# Mutating a minibinder against transcription elongation factor Spt5

Target sequence: MIYTVRTTSGREEIVIDIIMTKVKNEGLGIKAVFHPAELKGYIFIEGKLGDIYKAVQGLLHIKGVIDKPVNLSEIQHFLERKKDKIKIEKEDIVEIIGGPFKGERGKIERIDKVKDEVTVELLEAAIPIPVTISSELVKLVKRHKTEPSETQETEAKKEGSVFDKLGE

Starting binder: NEPAYFFKFRGVYFVAFGVPSFAVAKLFKPYAQFLLENEDGDEEEKEIIREFYELFKELVEAMEEGASEEELEEIFRKALEVAEKQ

Structure prediction before any mutation:
């Protein structure tokens, strides 16, 4: 059976590498472990549920095991989703999608392409404290440059399309 | 005991302990087909995806026909070699 394991976002591949070593050393009944890059904070493990618990026991980046088996069609539908790699630019409004600031919105103050990190100034914080997080932990809500015609039509409809503007 | 095979192909990091299960092979065959139909890269990238698809198609067919574990492993190793080309 294939099960889902929750991990710290951004640590999925590190967790898989640790699990690989542990399975080899302990002879656990695990057949496969995999992670689609677009699915943050989750990995898939094929094996006996008891052995999956043993494989993840004591690991720092594990948040839990979902003991309901995953349907192959659910995994397939996720894998076949269109990849929308939206470039994040300075001054963009983003939403944090992982970590302790999950659900917060902020403005991009700095982008470090070498470290793959962004510095976000939280919009709702009473104190303007920038936070630096992995760029994979943000999603675009509003582009800092918006064409006037698109902005007016989008605002008039307001059906969730406002975050889909990319740097033109 | 069993060798660990790992690869990263088109945004999926994958580790297998031995030959993949039929369930996993059935997952990656249609995924490779999806990639081939939606890849906008050059002809070299499309050819790599096509090879990957054909090998997983062959793997699924061999599993359905009850091929030996040695035959299945040979097909899977070829797929790993293709995945390393990118």

All structures and binding effects described here were computed, and none is an experimental finding.

## Trial 1: V12I and L27F

The binder was changed by V12I and L27F, and a large enhancement of predicted binding followed. In its second strand, Val12 had only grazed the target, whereas Ile12 packed on target Ala37. In its first helix, Phe27 kept the leucine's contacts with target Ile75, Gln76 and Leu79, and exchanged target Phe34 for Pro36 and Leu72.

Larger nonpolar side chains plausibly filled this mostly hydrophobic surface better, although the pose also shifted and neither mutation was tested alone. This variant became the reference, the design to build on and compare against.

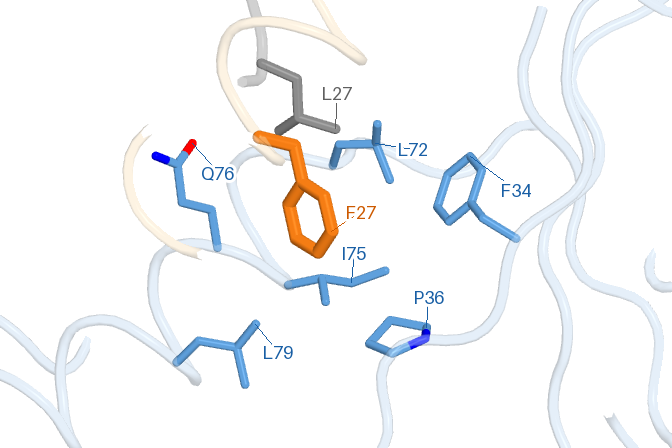
L27F beside target Phe34, Pro36, Leu72, Ile75, Gln76 and Leu79, with the old side chain gray, the new one orange and target residues blue. The close-ups each come from a single predicted structure, whose polar contacts are dashed; the text goes by what most predictions agree on, which may be fewer bonds.

## Trial 2: Y13H, F14L and G18V

When Y13H, F14L and G18V were introduced into the reference, predicted binding was greatly weakened. In the second strand, His13 kept the backbone hydrogen bond to target His35 but lost the tyrosine's packing and hydrogen bond with target Asp17. Leu14 still lay against target Phe34, and Val18 added packing on target Lys31. Replacing glycine may have strained that loop, but the cause was not isolated.

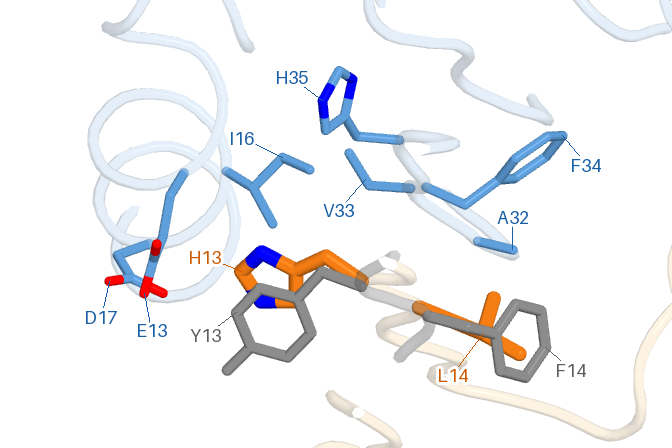
Y13H and F14L near target Glu13, Ile16, Asp17, Phe34 and His35, with the old binder laid onto the new pose.

## Trial 3: N1Q, R10K and V15Y

In the N1Q, R10K and V15Y variant, modelled recognition of the target was far poorer than in the reference. Neither Gln1 nor Lys10 held a steady contact. Tyr15, in the second strand, kept the valine's packing on target Met20, reached Ile16 and hydrogen-bonded to Asp17. Meanwhile, binder Lys8 lost its salt bridge to that aspartate, so the bulky ring may have rearranged its neighbors.

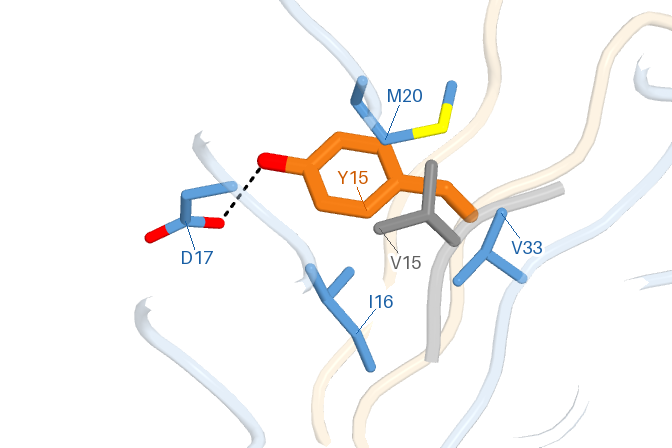
V15Y with target Ile16, Asp17, Met20 and Val33.

## Trial 4: A16W and V24K

Once A16W and V24K were introduced, the predicted interaction weakened sharply, and no reliable pose emerged. Binder Ala16 had sat near target Lys31 and Ala32, and binder Val24 near target Ile2, Phe34, Glu46 and Leu72. Tryptophan may have been too large for the first site, or lysine's charge unwelcome in the mostly nonpolar second.

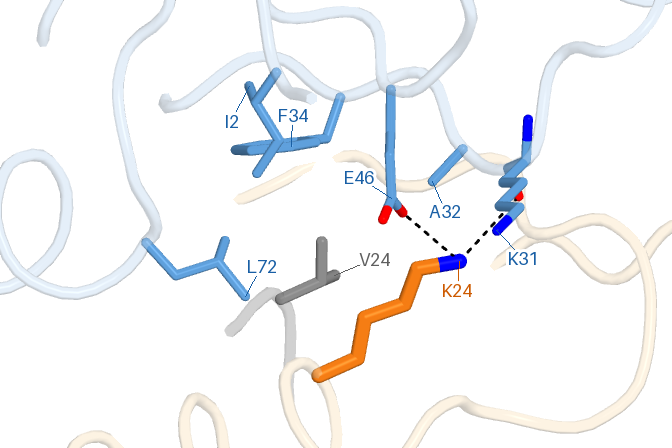
V24K with target Ile2, Phe34, Glu46 and Leu72.

## Trial 5: R10K, V15I and V24Y

R10K, V15I and V24Y together strongly disfavored predicted binding. Lys10 hardly met the target, and Ile15 added packing on target Ile16. Tyr24, in the first helix, pressed against target Ile2, Ala32, Phe34, Glu46 and Leu72, while binder Phe28 lost its contact with target Phe34. The extra packing may therefore have reflected crowding more than a good fit.

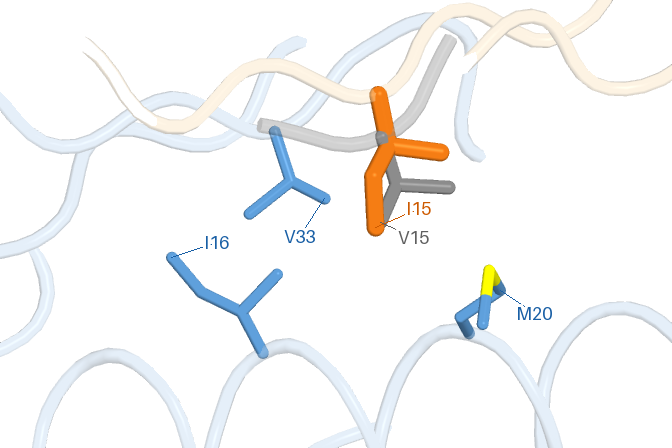
V15I with target Ile16, Met20 and Val33.

## Trial 6: Y13H and Y31R

The binder was changed by Y13H and Y31R, with no net effect on computed binding. This time His13 retained the hydrogen bond to target Asp17 and added one to the backbone of target Glu13. In the first helix, Arg31 traded the tyrosine's hydrogen bonds and its packing on target Pro36, Glu38 and Leu79 for a salt bridge with Glu38. Histidine thus seemed tolerable at position 13, casting suspicion on its companions in trial 2. The reference stayed unchanged.

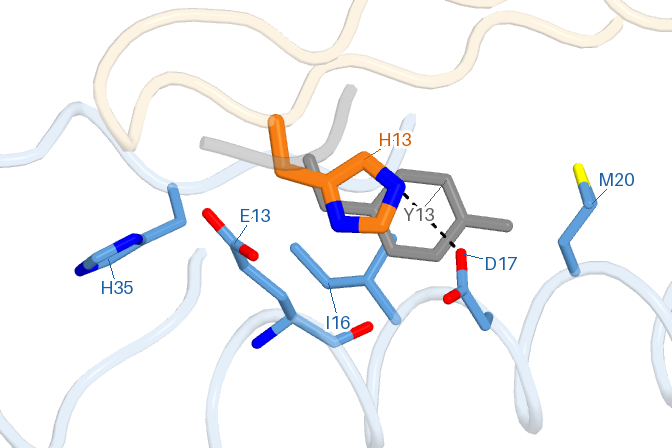
Y13H with target Glu13, Ile16, Asp17, Met20 and His35.

## Trial 7: A4D and Y13W

When A4D and Y13W were introduced, predicted binding was weakened. Asp4, in the first strand, formed a salt bridge with target Lys24. Trp13 preserved the tyrosine's packing but hydrogen-bonded to target Glu13 instead of Asp17, and binder Lys8 also lost its link to Asp17. The new, probably exposed ion pair may have been too little compensation.

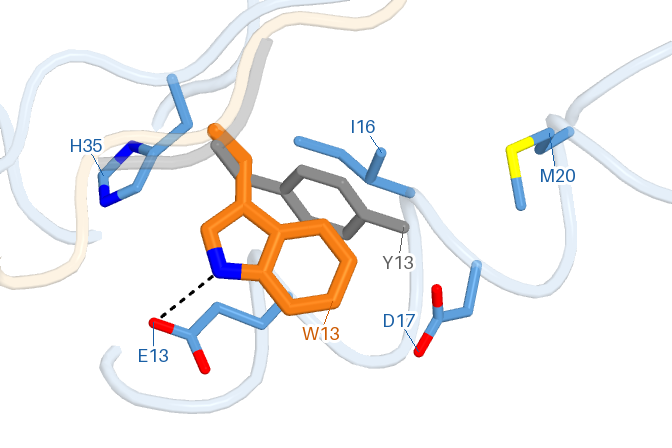
Y13W with target Glu13, Ile16, Asp17, Met20 and His35.

## Trial 8: N1R, A4V and Y31F

In the N1R, A4V and Y31F variant, predicted recognition was much poorer than in the reference. Arg1 found no lasting partner, while Val4 packed on target Met20 and Lys24. Lacking a hydroxyl, Phe31 lost the hydrogen bonds to target Ala37 and Glu38 and packed only on Leu79. A polar tip may have helped here, but the pose shifted too, obscuring the cause.

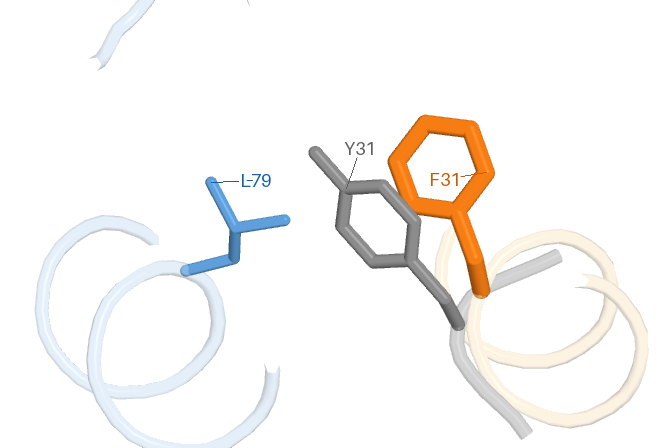
Y31F beside target Leu79, with the old binder laid onto the new pose.

## Trial 9: F14I, V24I and P30N

Once F14I, V24I and P30N were introduced, the modelled interaction strengthened. Ile14 still packed on target Phe34, and Asn30, like the proline, only brushed target Gln76. Ile24 settled against target Phe34 and Leu72, which valine had scarcely reached.

A modest nonpolar extension may have suited this patch, and removing proline may have steadied the helix. Binder Lys8 lost its salt bridge to target Asp17 here too, so that bridge was evidently dispensable. This variant became the reference.

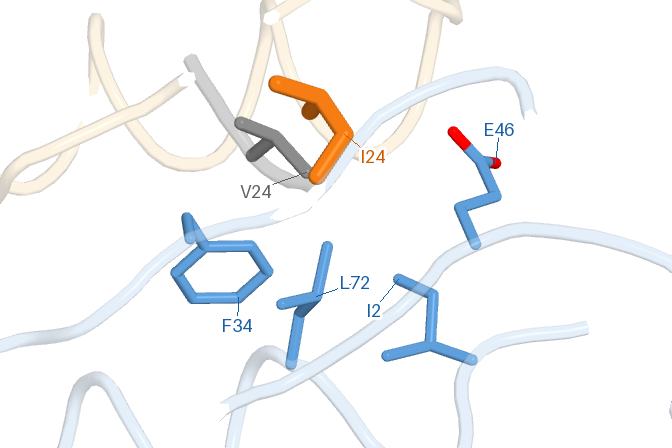
V24I with target Ile2, Phe34, Glu46 and Leu72.

## Trial 10: A4I, I12M and N38D

A4I, I12M and N38D together disfavored predicted binding. Ile4 extended the alanine's packing from target Met20 to Lys24, Met12 kept the contact with target Pro36, and Asp38 gained a salt bridge with target Lys87. These contacts did not explain the decline, though flexible methionine may have supported the strand less well than β-branched isoleucine.

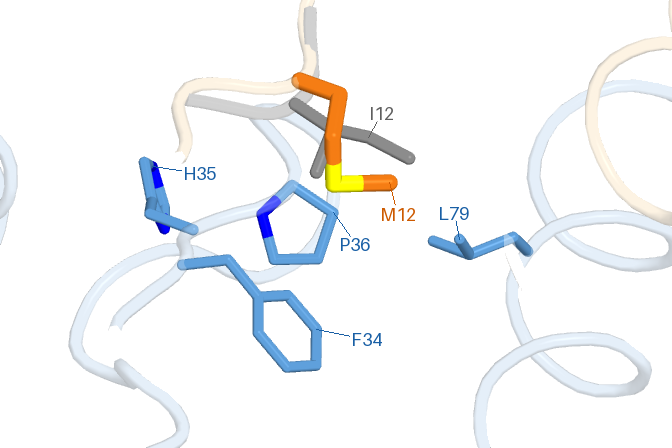
I12M with target Phe34, His35, Pro36 and Leu79.

## Trial 11: A16T, F34W and D40E

The binder was changed by A16T, F34W and D40E, and predicted binding was enhanced. Thr16 remained in only light contact with target Lys31 and Ala32, and Glu40 had no steady partner. In the first helix, Trp34 packed on target Glu80 and Lys83, as the phenylalanine had.

With no new partners, the reason was uncertain. The broader ring may have covered those long side chains better, and threonine generally suits strands. This variant became the reference.

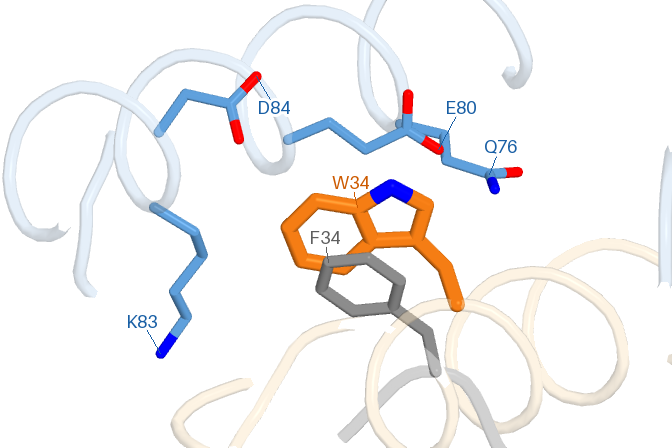
F34W with target Gln76, Glu80, Lys83 and Asp84.

## Trial 12: R10A, T16R and F27L

When R10A, T16R and F27L were introduced, predicted binding was severely weakened, leaving no dependable pose. Binder Arg10 had made no steady contact, but Phe27 had packed on target Leu72, Ile75 and Gln76. Shrinking that ring may have hurt, and the failure to dock with either arginine or tryptophan at position 16 suggested little room there.

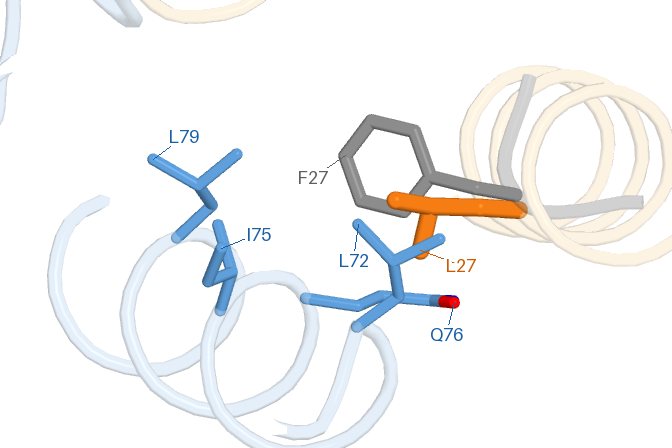
F27L near target Leu72, Ile75, Gln76 and Leu79, with the variant laid onto the earlier design's pose.

## Trial 13: A4I and Y31R

In the A4I and Y31R variant, computed recognition was about equal to that of the reference, which was retained. Ile4 again reached target Lys24, and Arg31 kept the packing on target Leu79 while adding a salt bridge with Glu38. Both positions appeared to tolerate these residues, making A4I a less likely cause of the decline in trial 10.

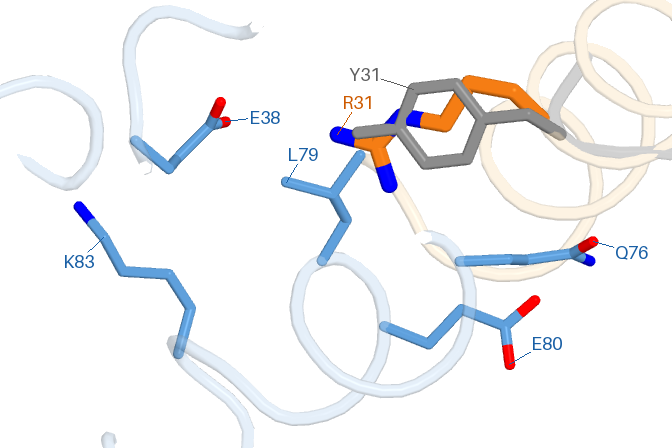
Y31R with target Glu38, Gln76, Leu79, Glu80 and Lys83.

## Trial 14: F6A, K29R and E47R

Once F6A, K29R and E47R were introduced, the predicted interaction persisted essentially unaltered. None of these binder positions steadily touched the target before or after, which probably explained the indifference. The mutations were not kept.

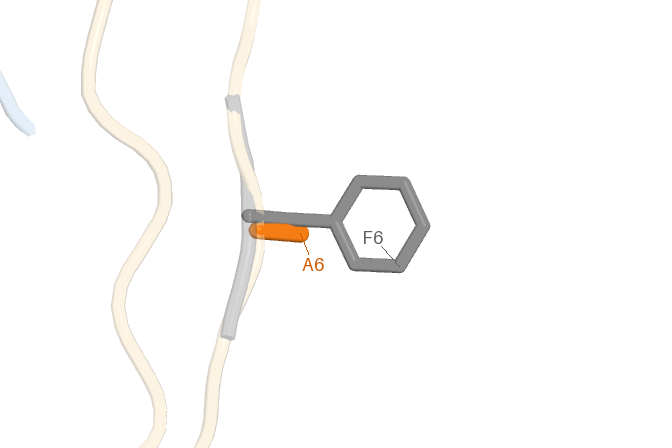
F6A, with no target residue close enough to be drawn.

## Trial 15: F27L, G41L and E47R

F27L, G41L and E47R together strongly disfavored predicted binding. Leu41 and Arg47 made no steady target contact. Leu27 lost target Leu72 while picking up Phe34 and Leu79, and binder Ile12 and Ile24 lost their packing on target Pro36 and Phe34, respectively. Since E47R had been tolerated, the likely causes were the smaller side chain at 27, the loss of the loop glycine, or both.

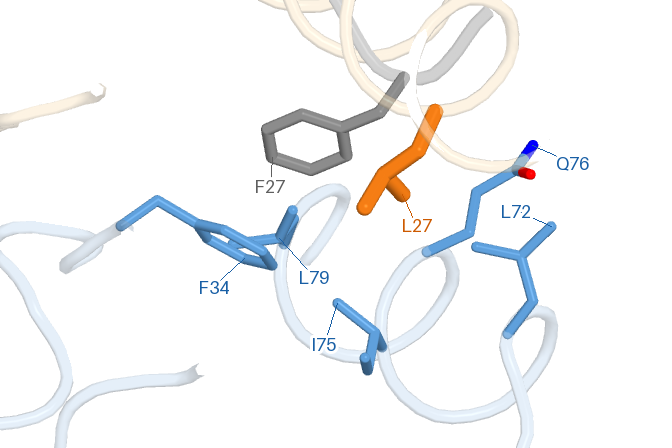
F27L with target Phe34, Leu72, Ile75, Gln76 and Leu79.

## The final design

The best design came from trial 11 and was predicted to bind far better than the start. It carried V12I, F14I, A16T, V24I, L27F, P30N, F34W and D40E.

Final binder: NEPAYFFKFRGIYIVTFGVPSFAIAKFFKNYAQWLLENEEGDEEEKEIIREFYELFKELVEAMEEGASEEELEEIFRKALEVAEKQ

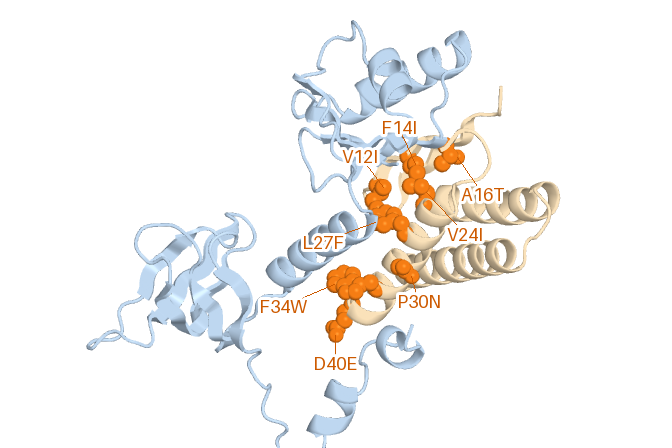
The final complex, with the target pale blue, the binder pale orange and side chains that differ from the start as orange spheres.

## What the target wants from a binder

The predictions favored a strand paired with the target's own, through backbone hydrogen bonds from binder Gly11, Tyr13, Val15 and Phe17 to target Ala37, His35, Val33 and Lys31. Position 13 suited a ring able to hydrogen-bond to target Asp17. Compact Val15 and aromatic Phe17 covered the area around target Met20, while isoleucines at 12 and 14 met target Pro36 and Phe34.

On the binder's helix, the models favored a medium nonpolar residue at 24 against target Phe34 and Leu72, phenylalanine at 27 against Leu72, Ile75 and Gln76, and a large aromatic at 34 against Glu80 and Lys83. Position 31 accepted tyrosine or arginine.

The predictions argued against bulky residues at 15 and 16, lysine or tyrosine at 24, leucine at 27, and replacing the loop glycines at 18 and 41. Added peripheral salt bridges brought no evident gain. Because the mutations always came in groups, these individual preferences remained inferences.